# Editing a nanobody against 2,4-dihydroxyhept-2-ene-1,7-dioic acid aldolase

The target was a Pseudomonadota protein annotated as 2,4-dihydroxyhept-2-ene-1,7-dioic acid aldolase, though this sequence may be just one domain. The site covered several strands and loops, including both ends of the chain.

Target sequence: MTTQTLTATSIANIRTEKARGYLIQLCKHFAHKIDATFADNKGRIAFGAGVCELNAEDENILIAQVSTANETQLTTLEDVVERHLKRFALKEELSVQWVRD

Starting nanobody (VHH): EVQLVESGGGLVQAGESLRLSCAASGSLGSLYVMGWYRQPPGKQREGVAAITSMGTTFYAESVKGRFAISKANAKNTVYLQMNSLRPEDTAVYYCKVLNVGGLYWGQGTQVTVSS

This is the structural model for those sequences.
């Protein structure tokens, strides 16, 4: 069965004791170039190719959701988010596993 | 495990309105995407509208301005308000949810728009 999707979306749970810190750091990193904001334990980064929404309400889990127009752009944004988080995580190795549509 | 129950389908005349509901049982978690897809007779299933847990919405161009997706957070329910219906909107409408647990589909509800 072939399904033509409206958006391509993926979600990752990232276990870390620094969930809020990475959320803030990721949003601040992109804020100088694009619309990236955070409040409390939620973040949103409006990439040109799509959107990344972040949640750190659980202090030990960073949840990232990426939504784009197609799977090629989805792969690109997943990689962008993952690479930046792993670069920020100087003293730990983050496991990022994306659950896709 | 998430289970999805659609309601609100039926037979209507062109120009009329319908409101579809999709109630999710089980835990959706803090981030998810819920939305509506449709399969017209003899065609591929296509996306109609979607809404994220944080309220970001997406629409297919063919329904933009006529359909509105919304959600009721307290009920884990997503609505699709379908206005100015046309015969080409005739399809089985499916609810879909993606969360950290996976991808879930409803069984579908028939919408038939007669001219």
């Amino acid at each position: 069965m072939t399904t033509q999707t409206l958006t391509a979306t993926s979600i990752a749970n990232i276990r870390t004791e620094k969930a809020r810190g990475y959320l803030i750091q990721l949003c601040k990193h992109f804020a100088h170039k694009i619309d990236a904001t955070f409040a409390d334990n939620k973040g949103r980064i409006a990439f040109g190719a799509g959107v990344c929404e972040l949640n750190a309400e659980d202090e030990n889990i960073l949840i990232a959701q990426v939504s784009t127009a197609n799977e090629t752009q989805l792969t690109t944004l997943e990689d962008v988010v993952e690479r930046h988080l792993k670069r920020f995580a100087l003293k730990e190795e983050l496991s990022v596993q994306w659950v896709r549509d | 495990e998430v289970q999805l129950v659609e309601s609100g389908g039926g037979l209507v005349q062109a120009g009329e309105s319908l409101r579809l509901s999709c109630a999710a049982s089980g835990s959706l978690g803090s981030l998810y995407v819920m939305g509506w897809y449709r399969q017209p007779p003899g065609k591929q299933r296509e996306g109609v509208a979607a809404i994220t847990s944080m309220g970001t919405t997406f629409y297919a161009e063919s329904v933009k301005g006529r359909f509105a997706i919304s959600k009721a957070n307290a009920k884990n329910t997503v609505y699709l308000q379908m206005n100015s219906l046309r015969p080409e909107d005739t399809a089985v409408y499916y609810c879909k949810v993606l969360n950290v647990g996976g991808l879930y589909w409803g069984q579908g509800t028939q919408v038939t728009v007669s001219s």

Structures and outcomes alike were computed rather than measured, so treat each effect on binding as an educated guess. Numbering is sequential along each chain, not an antibody scheme, and residues are the binder's unless labelled as the target's. Each mutant was built on the best design so far, called the baseline.

## L31I and Y32N

In CDR1, L31 lay against target N55, I63 and A64, while Y32 made a backbone hydrogen bond to target Q65. The mutant was expected to bind about as well as the baseline, which stayed in place. It docked differently, with I31 on target I11, V99 and D101 and N32 grazing target N13, so the tie said little about the original contacts.

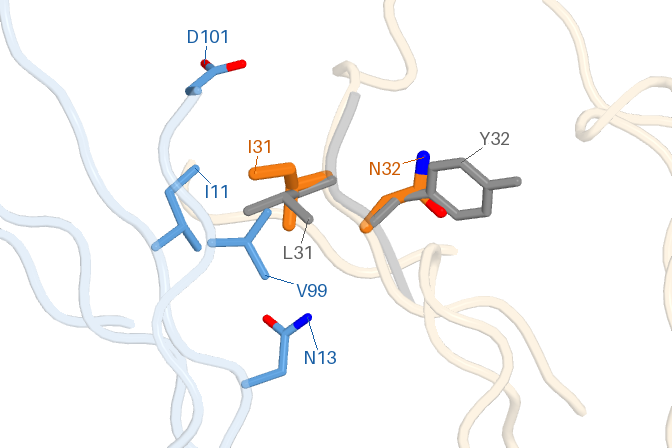
L31I and Y32N near target I11, N13, V99 and D101, with the old binder laid onto the new pose (old side chains gray, new ones orange, target residues blue). The close-ups each come from a single predicted structure, whose polar contacts are dashed; some don't hold up in repeat predictions, and the text doesn't count them.

## T52A, T56I and L98G

Both CDR2 threonines hydrogen-bonded to target E53, and L98 in CDR3 touched target T9, R100 and D101. The prediction: a worse binder. No reliable pose emerged, plausibly because the edits removed two hydroxyls serving a carboxylate along with a hydrophobic contact.

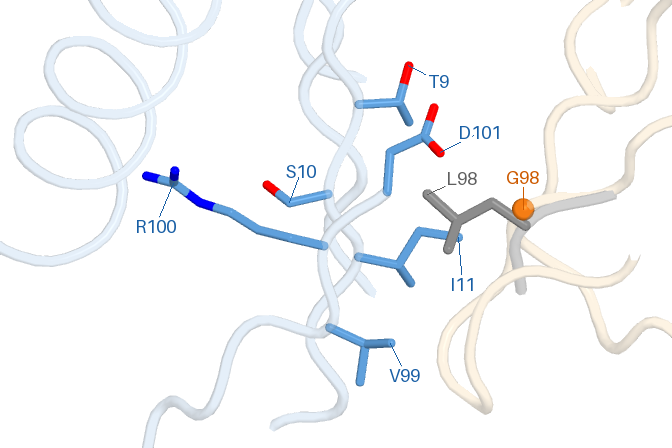
L98G laid onto the earlier pose, near target T9, I11, R100 and D101.

## Y32N, S53M and M54L

Y32 had its backbone bond to target Q65. In CDR2, S53 had no stable contact and M54 rested on target K42 and E53. Predicted affinity was far higher than the baseline's, and all three edits were carried forward.

M53 now spread across target E53, L54, N55, I63 and Q65, with a backbone hydrogen bond to the last. Binder L54 kept its predecessor's contacts and added a backbone bond to target E53, while N32 had no steady partner. Methionine's long, flexible chain probably covered surface that serine could not reach, though the gain belonged to the three edits together.

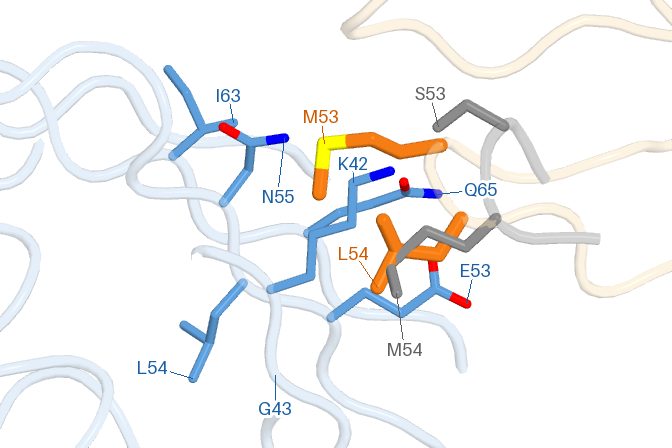
M54L and S53M with target K42, E53, L54, N55, I63 and Q65.

## A50Y and F58S

In CDR2, A50 only brushed target L6, whereas F58 sat on target L6, T7 and S67. This mutant was expected to bind far more weakly than the baseline. The pose shifted, Y50 met target I61, S58 grazed target R15, and framework contacts to target T3 and Q4 disappeared. Losing one ring or crowding in another may have unseated the target's N-terminal segment.

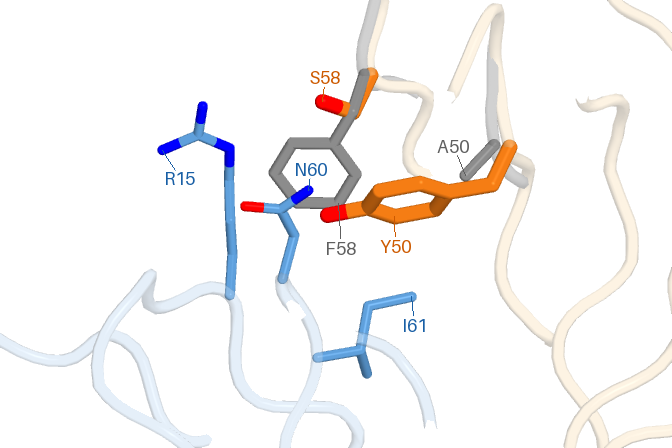
F58S and A50Y near target R15, N60 and I61, with the old binder laid onto the new pose.

## F58E, V100T and G102L

F58 covered target L6, T7 and S67. In CDR3, V100 contacted target I11 and N13, and G102 skimmed target V99. The computed result: a much worse binder. It could not be placed confidently, perhaps because two hydrophobic contacts had turned polar.

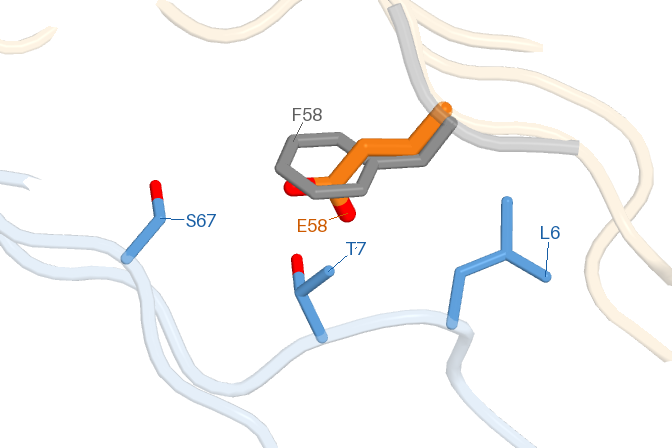
F58E laid onto the earlier pose, beside target L6, T7 and S67.

## V33I and L98F

V33 in CDR1 touched target T9 and Q65, and L98 touched target T9, I11, R100 and D101. Modelled affinity rose far above the baseline's, so both edits were kept.

I33 stayed on target T9, while F98 retained leucine's partners and added target V99. The larger hydrophobic side chains probably filled this region better. Elsewhere, L31 gained target E53 and L54 as M53 lost its packing on them.

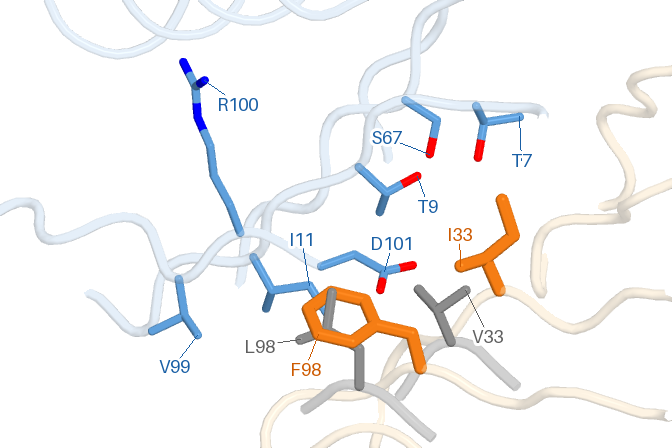
L98F and V33I with target T9, I11, V99, R100 and D101.

## L54G, G55N and F58D

Binder L54 lay on target R44 and E53, with a backbone bond to the latter. G55 grazed target E53, and F58 covered target L6, T7 and S67. Weaker binding than the baseline's was predicted. In a different pose, D58 formed a salt bridge with target R15, while G54 and N55 made little or no contact. The charge pair apparently could not replace the lost packing.

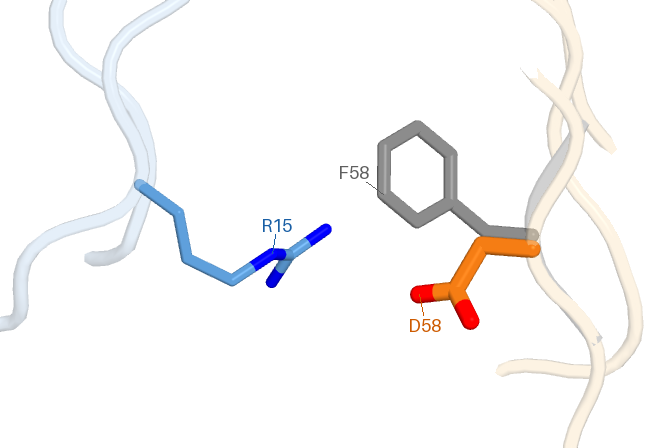
F58D and target R15, with the old binder laid onto the new pose.

## N32K, F58D and N99R

N32 made a backbone bond to target Q65, F58 sat on target L6, T7 and S67, and N99 in CDR3 brushed target I11. The prediction: a far poorer binder. The nanobody docked differently, with none of the new side chains properly engaged. Losing the ring was again a suspect, as was adding three charges.

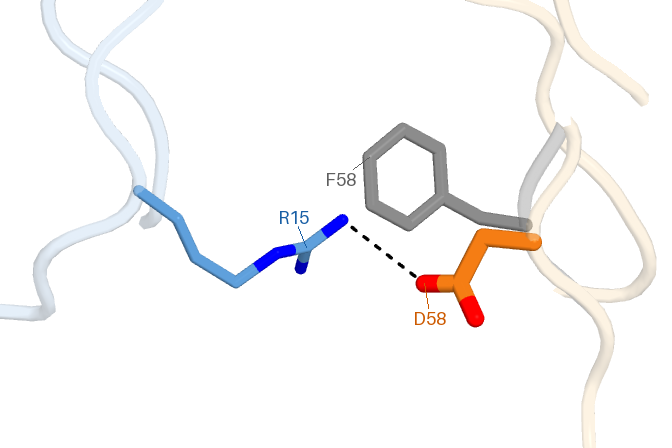
F58D near target R15, with the old binder superimposed on the new pose.

## N32H, M53R and Y59L

N32 had its backbone bond to target Q65, while M53 and Y59 in CDR2 only grazed target E53 and L6, respectively. Computed affinity fell far below the baseline's. There was no dependable pose, and the sparse old contacts did not explain so large a drop.

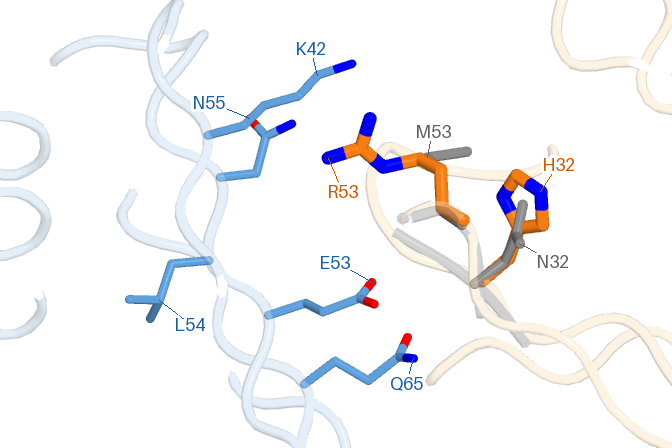
N32H and M53R laid onto the earlier pose, near target E53, N55 and Q65.

## N32S, T52F and F98Q

N32 bonded to target Q65 and T52 to target E53, while F98 lay across target T9, I11 and V99 through D101. The mutant was expected to bind much more weakly than the baseline.

S32 barely reached target Q65, but F52 packed broadly, and Q98 hydrogen-bonded to target T9 and the backbone of target V99. Those gains probably could not repay the loss of a buried ring and of threonine's bond, since polar groups must shed water to pair up.

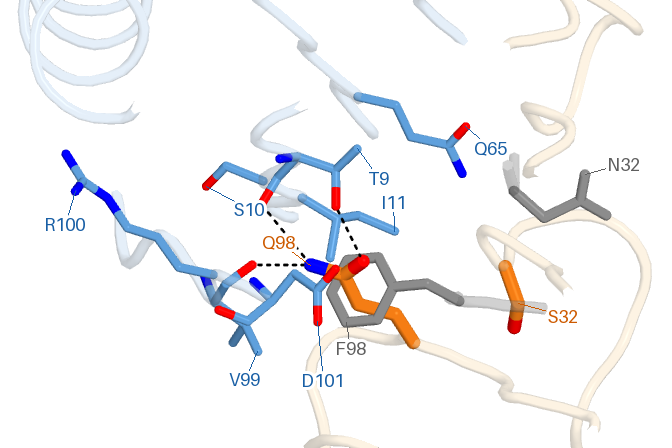
F98Q and N32S with target T9, I11, Q65, V99 and D101.

## L54A and F58Y

Binder L54 contacted target R44 and E53, and F58 contacted target L6, T7 and S67. The modelled outcome: a much worse binder. The pose changed, leaving Y58 on target R15 and A54 just reaching target V99. Either alanine was too small or tyrosine's hydroxyl fitted poorly, or perhaps both.

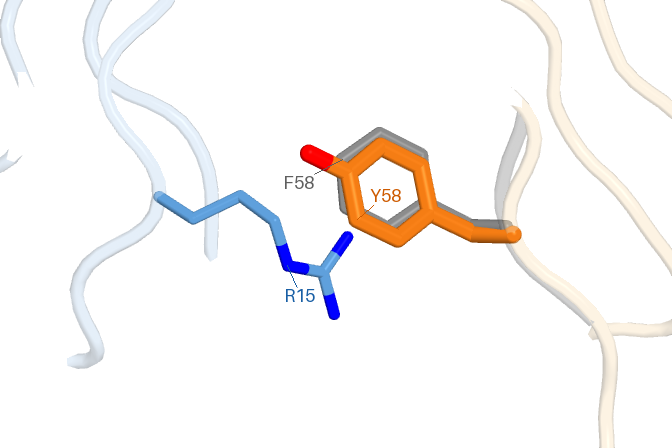
F58Y and target R15, with the old binder laid onto the new pose.

## L31S and L54R

L31 now spanned target E53 through N55 and I63 through Q65, while binder L54 lay on target R44 and E53. Predicted affinity was far lower than the baseline's. No convincing pose was found. Serine may have given up useful packing, and arginine may have been repelled by target R44.

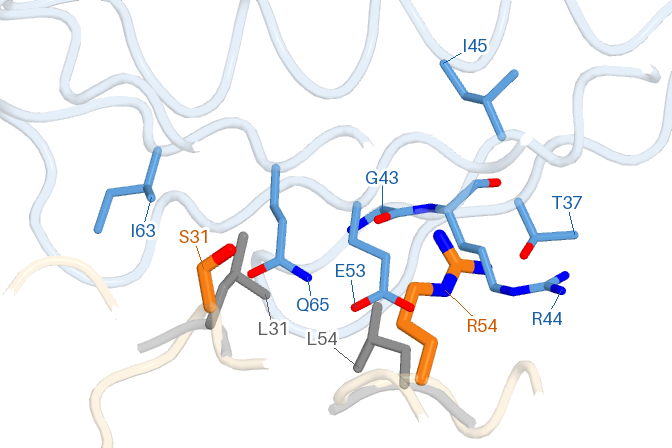
L31S and L54R laid onto the earlier pose, near target R44, E53, I63 and Q65.

## M53R and T56Y

M53 lightly touched target E53, while T56 hydrogen-bonded to target R44 and rested on target V51. Binding was expected to be far weaker than the baseline's. As with the earlier M53R mutant, no reliable pose emerged. Arginine may have suited this spot poorly despite the nearby glutamate, and tyrosine was unlikely to reproduce threonine's short-range bond.

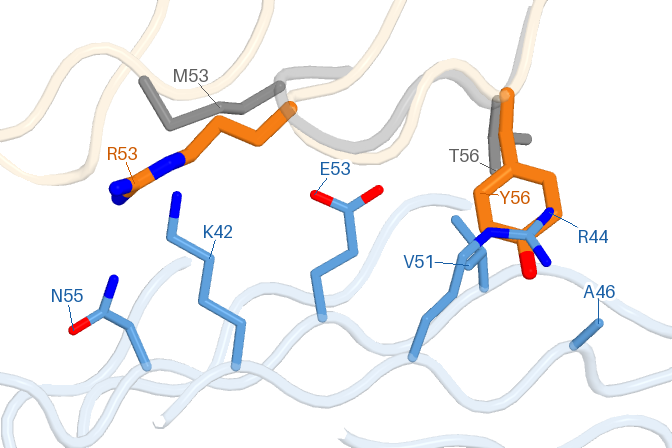
T56Y and M53R laid onto the earlier pose, near target R44, V51 and E53.

## S30P, L31G and N99M

S30 in CDR1 touched target N55, L31 spanned target E53 through N55 and I63 through Q65, and N99 brushed target I11. The prediction: a better binder. All three edits joined the baseline.

P30 packed against target N55 and I63, while G31 and M99 made only glancing contacts. M53 regained target E53 and L54 and added a backbone bond to the former, although T52, L54 and T56 of the binder each lost some packing. L31 and M53 may have been competing for one patch, with glycine making room and proline steadying the loop.

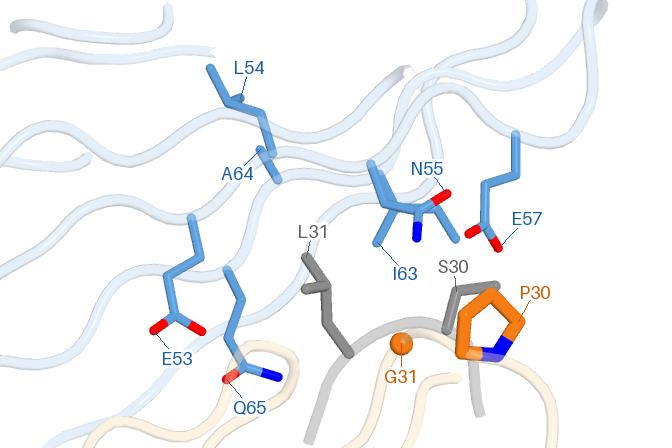
L31G and S30P with target E53, L54, N55, I63 and Q65.

## L54G, F98L and V100I

Binder L54 touched target K42 and E53 and made backbone bonds to target R44 and E53. F98 covered target I11 and V99 through D101, and V100 touched target I11, N13 and V99. Modelled affinity was far below the baseline's. CDR3 relocated, putting L98 on target D58, I61 and I63 and I100 around target N55, while G54 had no stable partner. Shrinking two well-packed side chains probably undermined the original pose.

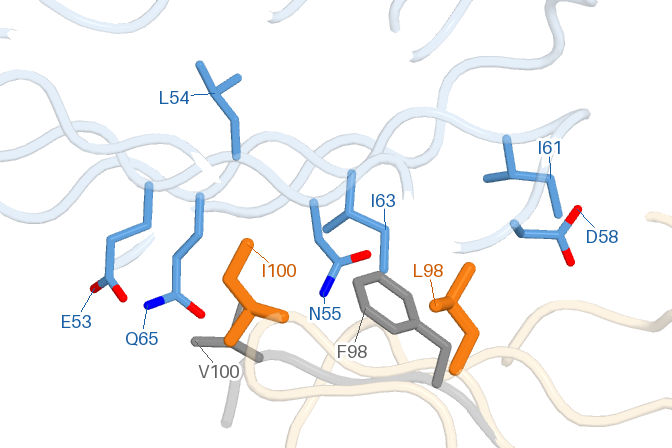
F98L and V100I near target N55, D58, I61 and I63, with the old binder laid onto the new pose.

## A50L, F98M and L103I

A50 grazed target L6, F98 covered target I11 and V99 through D101, and L103 in CDR3 grazed target D101. The mutant was predicted to bind more weakly than the baseline. L50 remained peripheral and I103 settled on target D101, but M98 and V100 both lacked packing on target V99, and N32 and M53 each lost a backbone bond. Methionine seemed only a partial substitute for the flat ring.

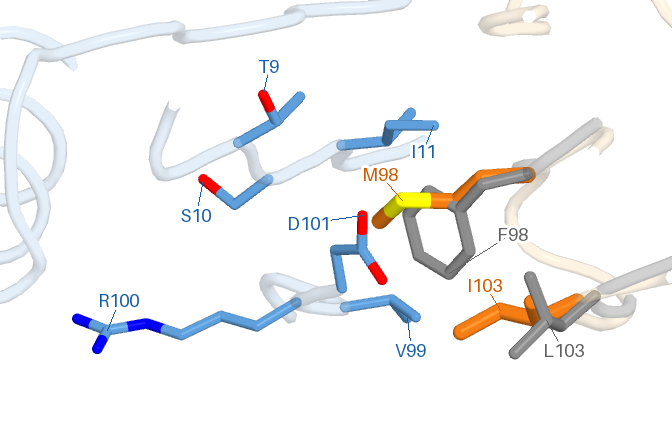
F98M and L103I with target I11, V99, R100 and D101.

## N32Y and I33V

These edits restored two starting residues where N32 bonded to target Q65 and I33 touched target T9. The computed verdict: a worse binder. Both contacts survived, but P30 left target N55, and M53 and binder L54 lost backbone bonds to target E53 and R44, respectively. The effect was probably indirect, through the seating of neighbouring loops.

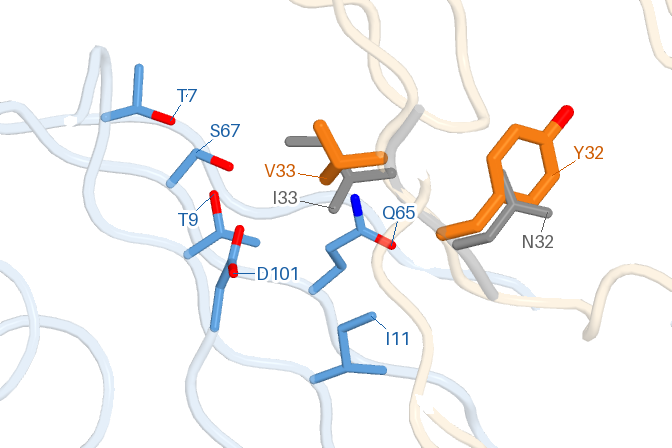
I33V and N32Y with target T7, T9, I11 and Q65.

## N32Y, I33V and M53S

The same two reversions came with a third at M53, which spanned target E53 through N55, I63 and Q65. Predicted affinity was far lower than the baseline's. In a different pose, Y32 and V33 moved to target N13, and S53 barely reached target V99. Only M53S separated this mutant from the previous one, suggesting that methionine helped hold the pose.

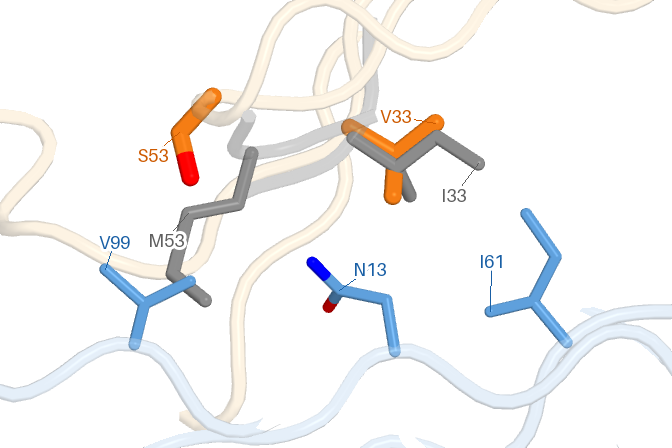
M53S and I33V near target N13, I61 and V99, with the old binder laid onto the new pose.

## F98R and M99P

F98 covered target I11 and V99 through D101, while M99 skimmed target I11. Far weaker binding than the baseline's was expected. R98 formed a salt bridge with target D101 and bonded to the backbone of target V99, yet N32 and M53 each lost a backbone bond, and P99 had no steady contact. The salt bridge may have been a poor trade for aromatic packing, or proline may have distorted CDR3.

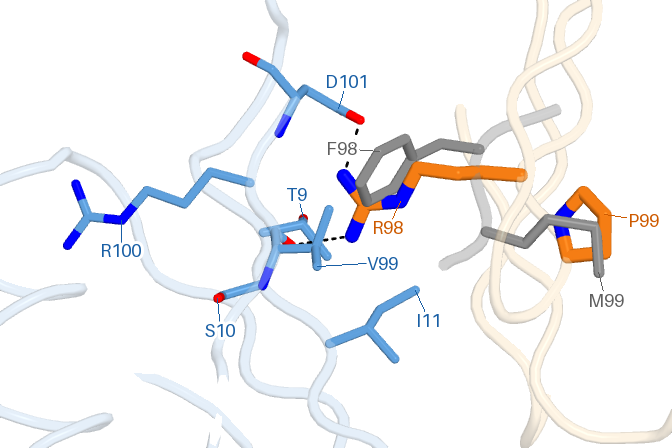
F98R and M99P with target I11, V99, R100 and D101.

## The best design and what this target wants

The best design carried S30P, L31G, Y32N, V33I, S53M, M54L, L98F and N99M. It was predicted to bind far better than the start, with a confidently modelled interface.

Final sequence: EVQLVESGGGLVQAGESLRLSCAASGSLGPGNIMGWYRQPPGKQREGVAAITMLGTTFYAESVKGRFAISKANAKNTVYLQMNSLRPEDTAVYYCKVFMVGGLYWGQGTQVTVSS

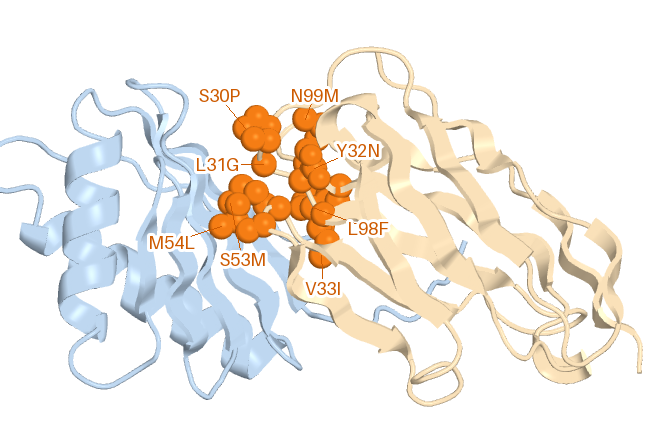
The whole final complex, with the target pale blue, the binder pale orange and side chains differing from the start as orange spheres.

The predictions favored hydrophobic side chains spread across the site: F58 on target L6, T7 and S67, I33 on target T9, F98 and V100 around target I11 and V99, and a long, uncharged M53 bridging the strands that carry target E53 and Q65. Beside M53, they favored P30 with a small G31.

Polar contacts completed the interface. The short hydroxyl side chains of T52 and T56 served target E53, while binder L54 packed beside it and made backbone bonds. N32 made a backbone bond to target Q65. K96 paired with target D101, and the framework backbone at R45 and G47 held target Q4, though these three positions were never edited.

The predictions disfavored mutants that replaced F58 or F98, shrank binder L54, or put arginine at binder position 53 or 54, even when new salt bridges or hydrogen bonds appeared. Because edits always came in groups, these preferences remained inferences, with M53 the most directly supported.